Q: The target is the PduH protein from the Terrabacteria group: MIQVFTALTGTSGELAAVTRDVLAGIEEEGVPYAVTTVAEDVPVADLARRAAMRSPLQVGVGIGAGGGVCVHHDMLEDPLPELSSADPADSAAARTLGHNAARIVVGLPLKPD

The starting minibinder is: SQKELIRELKKAYREGKKNKKVEKLMLAQASDFGFGPEFLKHLEKDDDNNDFILNVFKKRGSGALNAIAFTKFIKKLIKAANQ

A model of the two together, with the target as the first chain:
């Protein structure tokens, strides 16, 4: 199960849309996931790292308060250039990152964006 | 760590090369993961110098994640060939 850790926000609209797109990407690859909301205000990279540590598949996704998305694998020490450069991620980027989280698990080439 | 990732990739790659069907498939698909012939040459090297591979990961944001996916792909091919 891929772990998805999301930040809490005062407005749910933009963060909810980013989350929905990430989850759609994971679902389209057919990999199971769980979503957890994290009350602590931490960088998106830390959310992804914590999610990867919780995942039995070693893959975690962080969705930050600003709508940034990060995919991490627990074998990596730091969530490096795989971080989304957009903050917030646009719909296409969010969905692609969801696909790529699942593709790491199943062993498929990652989609460019 | 990225050193552990590279060790796992090299191990899978070397194991895959022992079977001609696996080798053919993994080489045919390597470009889809973003890995060209130069990168593959460095996977074949029997030394502890991983600077080229690490530099590729540093230059490309998805490079390390693609390497993990490629390792998984190779392991799936090996498993299928051994059944």
């Amino acid at each position: 199960m891929i772990q998805v850790f999301t930040a809490l926000t005062g407005t749910s609209g933009e963060l909810a849309a980013v989350t929905r797109d990430v989850l759609a990407g994971i679902e389209e690859e057919g990999v199971p996931y769980a979503v957890t909301t994290v009350a602590e205000d931490v960088p998106v990279a830390d959310l992804a790292r914590r999610a990867a540590m919780r995942s039995p598949l070693q893959v975690g996704v962080g969705i930050g308060a600003g709508g940034g998305v990060c995919v991490h694998h627990d074998m990596l020490e730091d969530p490096l250039p795989e971080l989304s450069s957009a903050d917030p991620a646009d719909s296409a980027a969010a969905r692609t990152l969801g696909h790529n989280a699942a593709r790491i698990v199943v062993g498929l080439p990652l989609k460019p964006d | 760590s990225q050193k552990e990732l590279i060790r796992e990739l090299k191990k899978a790659y070397r194991e895959g090369k022992k079977n001609k069907k696996v080798e053919k498939l993994m080489l045919a698909q390597a470009s889809d993961f973003g890995f060209g012939p130069e990168f593959l040459k460095h996977l074949e090297k029997d030394d502890d110098n991983n600077d080229f591979i690490l530099n590729v990961f540093k230059k490309r944001g998805s490079g390390a994640l693609n390497a993990i996916a490629f390792t998984k792909f190779i392991k799936k091919l090996i498993k299928a060939a051994n059944q």

A: All structures and outcomes here are computed predictions, not measurements.

Q: The binder's loop residue Gly61 only grazes target Glu82. Is the G61I variant a stronger or weaker binder than the starting design, our initial reference?

A: Much weaker, by prediction, with no reliable bound arrangement. The loop may need glycine's flexibility or small size.

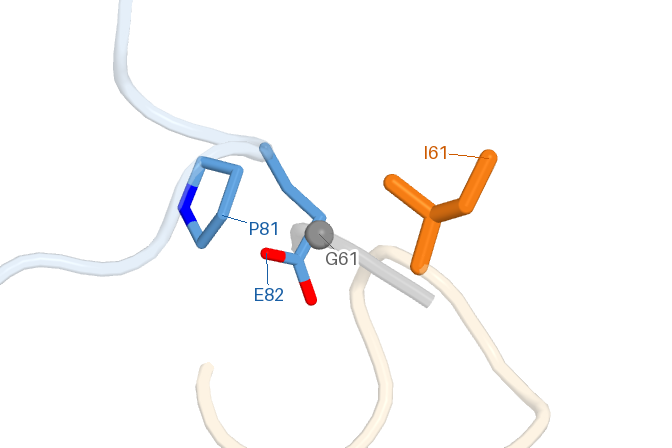
G61I beside target Pro81 and Glu82, with the old side chain gray, the new one orange and target residues blue. Here and below, any dashes link polar atoms that lie close in one sampled model; the discussion ignores those that don't recur across predictions.

Q: Leu65, in binder helix 5, rests against target Ile104 and Leu110. Does L65A give the target a stronger partner?

A: Yes, a stronger predicted partner, and it becomes the reference. Ala65 just brushes target Leu80, Leu83, Ile104 and Leu110, while binder Ala69 gains contact with target Gly107. Less bulk probably lets the helix settle better.

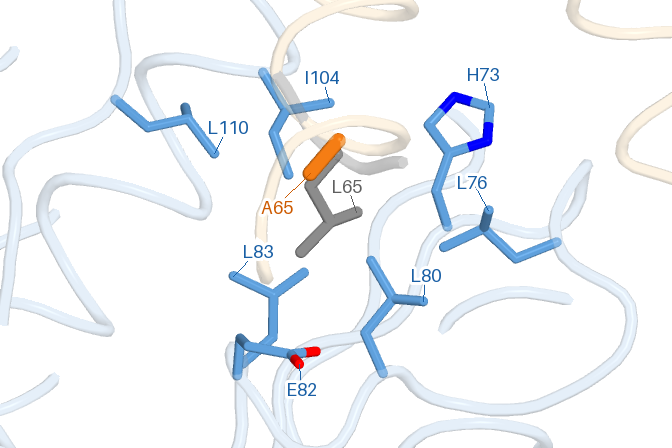
L65A among target His73, Leu76, Leu80, Glu82, Leu83, Ile104 and Leu110.

Q: With Ala69 of that helix now against target Gly107, does A69Q leave binding intact?

A: No, predicted binding is badly impaired, and no convincing complex emerges. Glutamine is probably too large to sit so near the target's backbone.

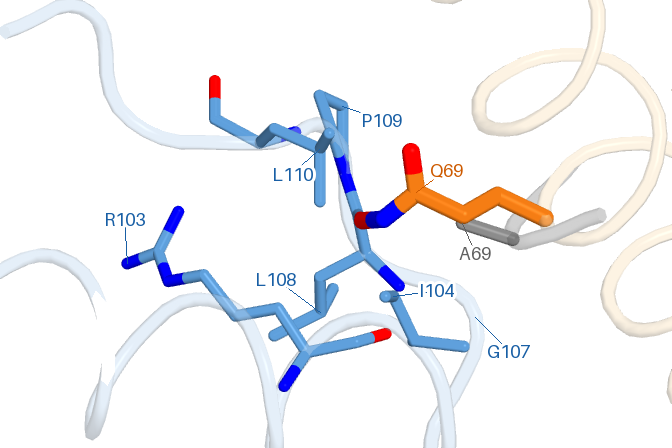
A69Q near target Ile104, Gly107 and Leu110.

Q: Binder Asn66 touches target Leu110 and hydrogen-bonds to its backbone. How does N66Y compare with the reference?

A: It probably underperforms by a wide margin. Its placement is uncertain, but a bulky ring plausibly cannot reproduce the amide's hydrogen bond.

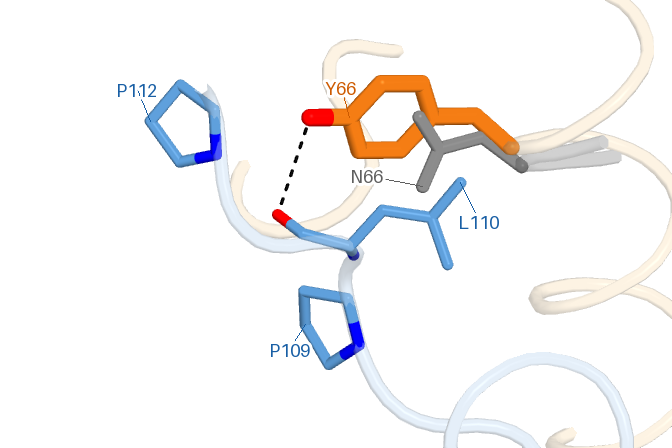
N66Y near target Pro109, Leu110 and Pro112.

Q: Lys72, further along binder helix 5, lies against target Val106 and Gly107. Is K72R stronger or weaker?

A: Neither, it is predicted to be about on par, so lysine stays. Arginine keeps the Gly107 contact and hydrogen-bonds to the backbone of target Val105, apparently an even trade for the Val106 contact.

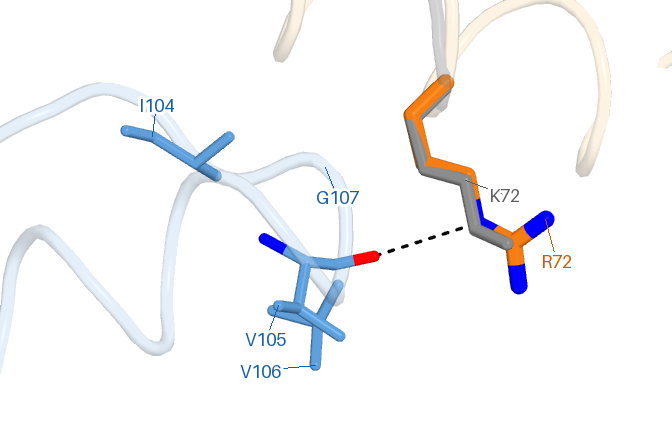
K72R beside target Val105, Val106 and Gly107.

Q: Phe33, in binder helix 2, covers target Gly107, Leu108 and Pro109. Does F33L make a stronger partner?

A: No, a far weaker one is predicted, without a dependable binding position. Leucine may lack the broad, flat face that suits this target loop.

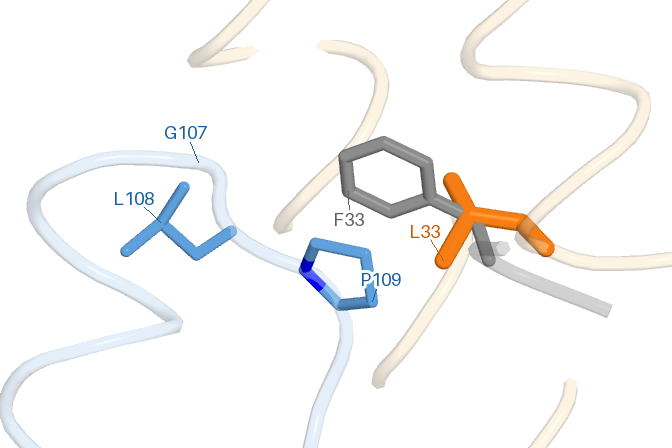
F33L beside target Gly107, Leu108 and Pro109.

Q: In the binder, Met26 of helix 2 has no consistent target contact, and Phe73 of helix 5 meets target Gly107. Does M26P/F73Q leave binding intact?

A: No, modelled binding drops sharply, and the binder cannot be placed with confidence. Proline may disrupt helix 2, but the mutations' effects cannot be separated.

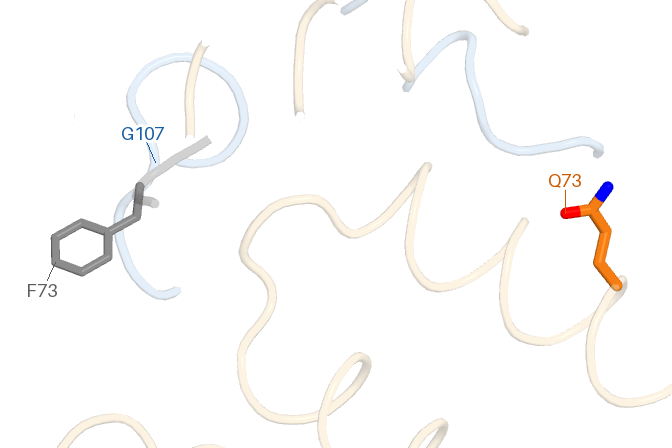
F73Q near target Gly107, with the variant superimposed on the earlier design's pose.

Q: Binder Asn66 bonds to target Leu110, while binder Ile68 nestles against target His73, Leu76 and Ile104. How does N66I/I68V compare?

A: It probably falls far below the reference, with no trustworthy pose. Isoleucine's side chain cannot hydrogen-bond and valine offers less nonpolar surface, so either could contribute.

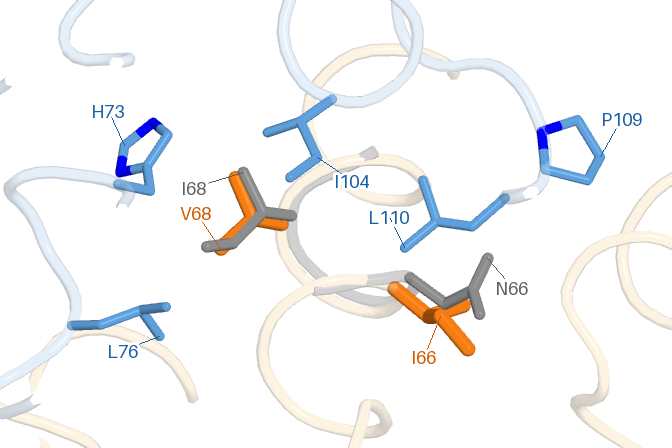
N66I/I68V with target His73, Leu76, Ile104, Pro109 and Leu110.

Q: N66Q/K72H replaces the same asparagine and the binder lysine beside target Val106 and Gly107. Stronger or weaker?

A: Stronger in the prediction, so both mutations join L65A in the reference. Gln66 keeps the Leu110 bond, and His72 hydrogen-bonds to target His73 and the backbone of target Ile104. Binder Ala65 gains a backbone hydrogen bond to target Glu82, and binder Ala64 meets target Leu80. Binder Leu5 replaces Ser1 and Glu4 against target Met75, and binder Ile68 leaves target Leu76. The new bonds may explain the gain, though neither mutation is isolated.

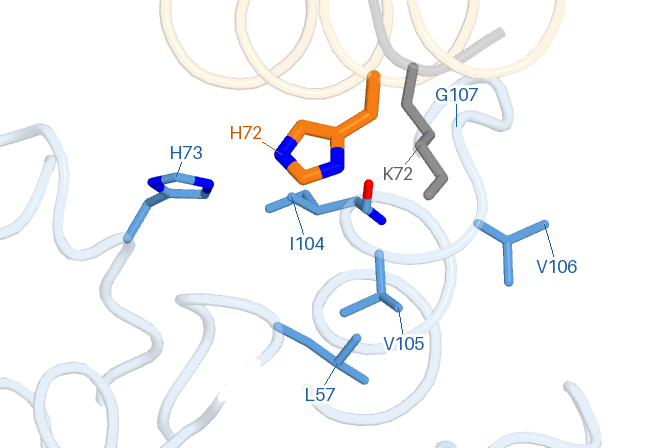
K72H near target His73, Ile104, Val106 and Gly107.

Q: Asp32, in binder helix 2, leans on target Pro109. Does D32V give a stronger partner?

A: No, it is expected to be much weaker. Valine still touches Pro109 and binder Ile68 regains target Leu76, so the contacts do not explain the loss.

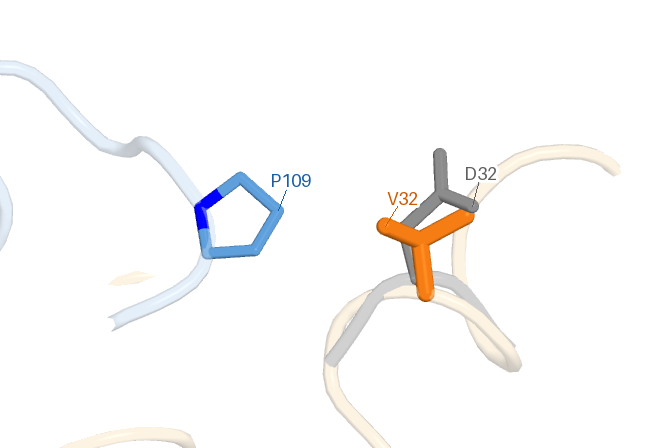
D32V beside target Pro109.

Q: Binder Gln66 bonds to target Leu110, and binder His72 to target His73 and Ile104. Does Q66E/H72I leave binding intact?

A: No, it impairs predicted binding. Glu66 touches target Leu110 and Ile72 touches target Gly107, but the hydrogen bonds at both positions vanish, as does the one to target Glu82. Together these losses probably outweigh a restored backbone bond between binder Ser1 and target Met75.

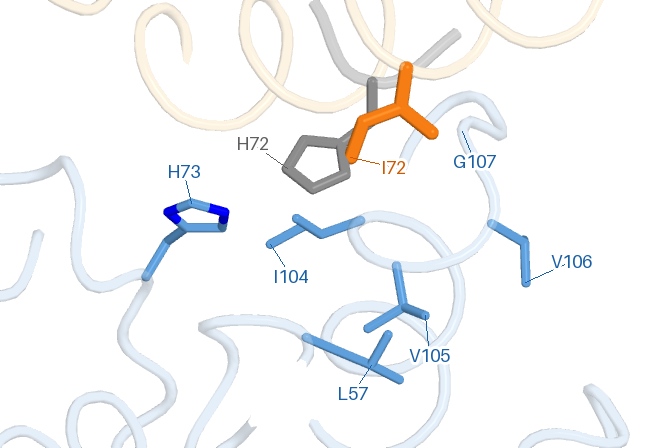
H72I near target His73, Ile104 and Gly107.

Q: Binder Phe73 sits against target Gly107. How does F73N affect the design?

A: It probably outperforms the reference, and is carried forward. Asn73 keeps the contact and adds a hydrogen bond to the Gly107 backbone. Glycine leaves its backbone accessible, which likely suits a small amide.

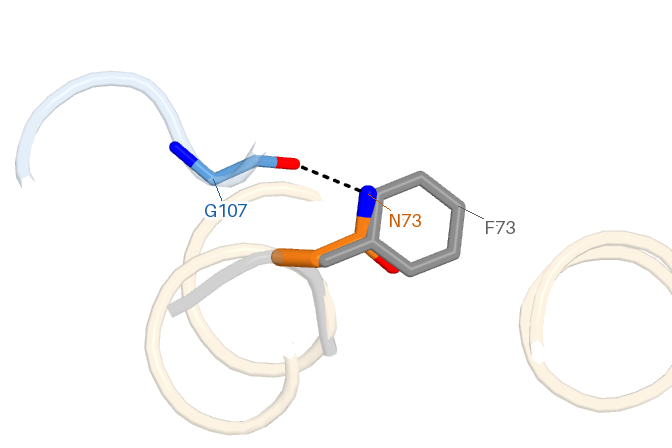
F73N beside target Gly107.

Q: Binder Gln66 still bonds to the backbone of target Leu110. Is Q66I stronger or weaker?

A: Much weaker, as modelled. Isoleucine touches Leu110 without bonding, which suggests the amide matters. Other contacts shift too: binder Glu4 bonds to the backbone of target Glu77, bringing like charges close.

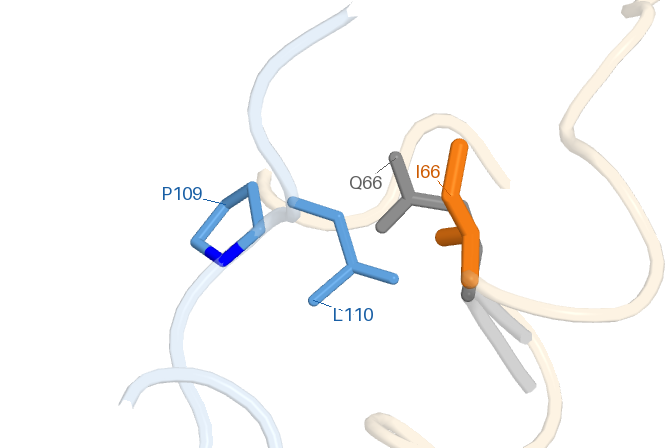
Q66I beside target Pro109 and Leu110.

Q: Ala64, in binder helix 5, contacts target Leu80. Does A64P make a stronger partner?

A: No, the prediction is far weaker. The Leu80 contact survives, so the cause may lie in proline's constraint on the helix backbone.

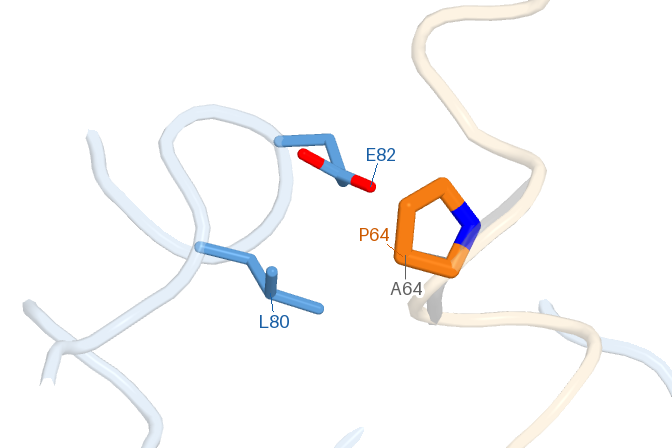
A64P near target Leu80 and Glu82.

Q: Does F33V, replacing the binder ring that spans target Gly107, Leu108 and Pro109, leave binding intact?

A: No, computed binding suffers greatly. Valine reaches only Pro109 and, among other shifts, binder Gln66 loses its packing against target Leu110. Valine seems too short to cover the loop.

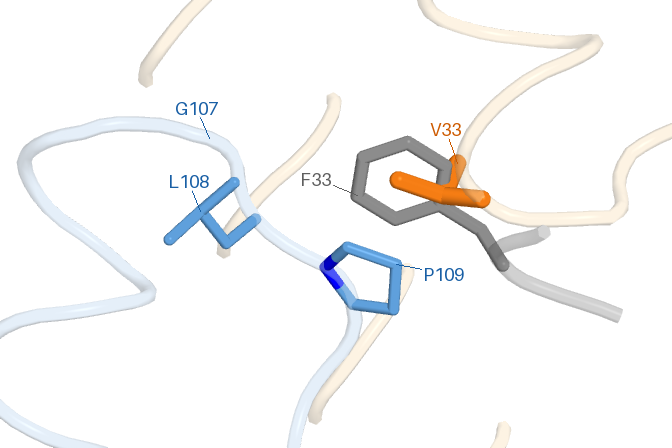
F33V beside target Gly107, Leu108 and Pro109.

Q: How does F33G, at the same spot over those three target residues, compare with the reference?

A: It probably does far worse, and yields no credible complex. Glycine removes the side chain altogether, consistent with a need for the ring's surface.

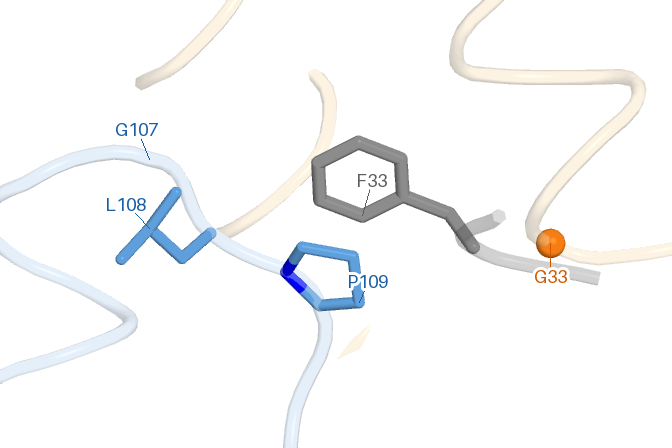
F33G near target Gly107, Leu108 and Pro109, with the variant superimposed on the earlier design's pose.

Q: Binder Ala64 touches target Leu80, and binder Asn73 bonds to target Gly107. Is A64H/N73Q stronger or weaker?

A: Far weaker, by prediction. Both new residues keep those neighbours, but the hydrogen bonds to target Gly107 and Glu82 disappear. Histidine's bulk, glutamine's extra length or both may be responsible.

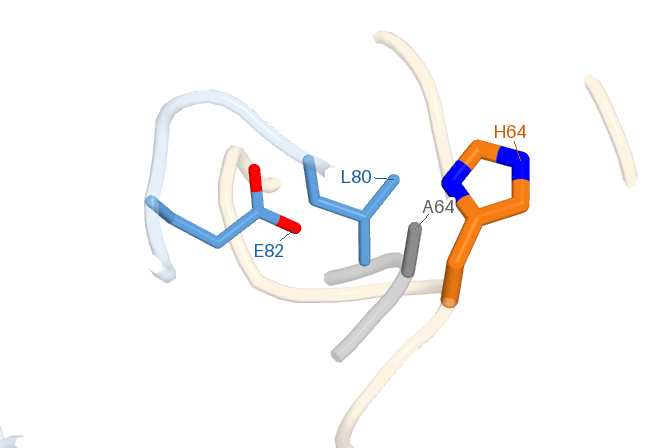
A64H near target Leu80 and Glu82.

Q: Binder Ala65 touches target Glu82 and Leu83, with a backbone hydrogen bond to Glu82. Does reverting it with A65L give a stronger partner?

A: No, a much weaker one is expected. Leucine reaches target Leu76, Leu80, Leu83 and Ile104, but the Glu82 bond goes. Binder Ala64 also loses target Leu80, and binder Ala69 loses target Ile104 and Leu110. The larger side chain probably props the helix away.

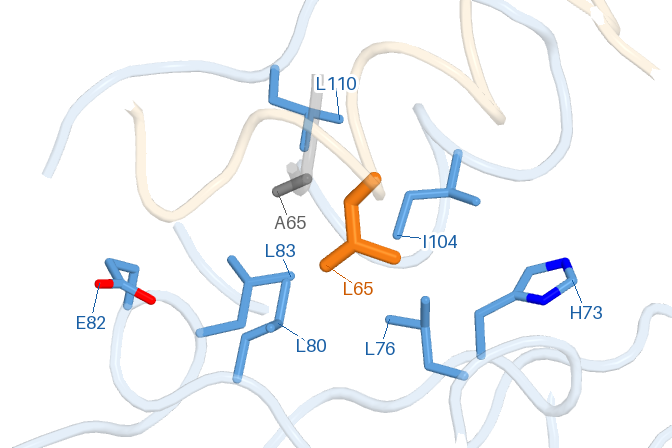
A65L among target Leu76, Leu80, Glu82, Leu83, Ile104 and Leu110.

Q: Ser1, at the binder's tip, only skims target Leu76. Does S1I leave binding intact?

A: No, predicted binding declines. Isoleucine merely brushes target Asp78, and such faint contacts offer no clear explanation.

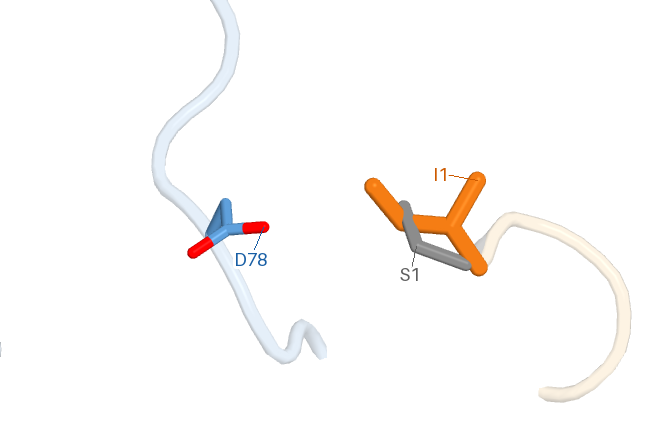
S1I near target Asp78.

Q: Which design is best overall?

A: The L65A/N66Q/K72H/F73N variant, which has a confidently modelled interface and is predicted to bind far better than the start: SQKELIRELKKAYREGKKNKKVEKLMLAQASDFGFGPEFLKHLEKDDDNNDFILNVFKKRGSGAAQAIAFTHNIKKLIKAANQ

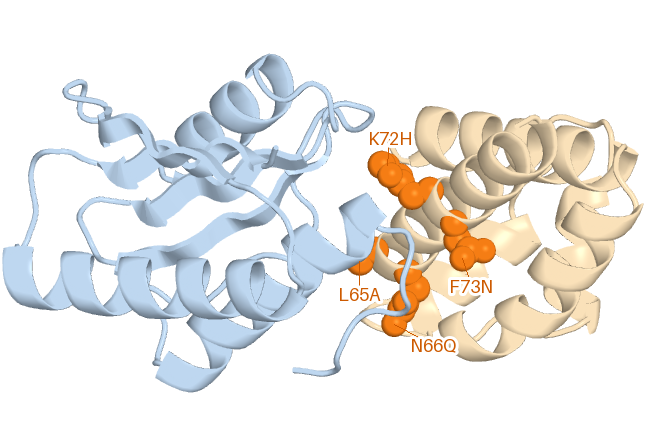
The whole final complex, with the target pale blue, the binder pale orange and side chains that differ from the start as orange spheres.

Q: What does this target want from a binder?

A: The predictions favor a closely seated helix 5 that hydrogen-bonds to the target's backbone. Binder Gln66 bonds to target Leu110, binder His72 to target Ile104 (and also His73), binder Asn73 to target Gly107, and the unchanged binder Lys76 to target Val106. Alanines at binder positions 64, 65 and 69 appear to allow that close approach.

For nonpolar contact, they favor the ring of binder Phe33 across target Gly107 to Pro109, with binder Ile68 retained against target His73 and Leu76.

In the binder, they disfavor bulk at 61, 65 and 69, proline at 64, smaller residues at 33 and loss of the amide at 66. They also favor keeping Asp32 and Ser1, for reasons the contacts leave unclear.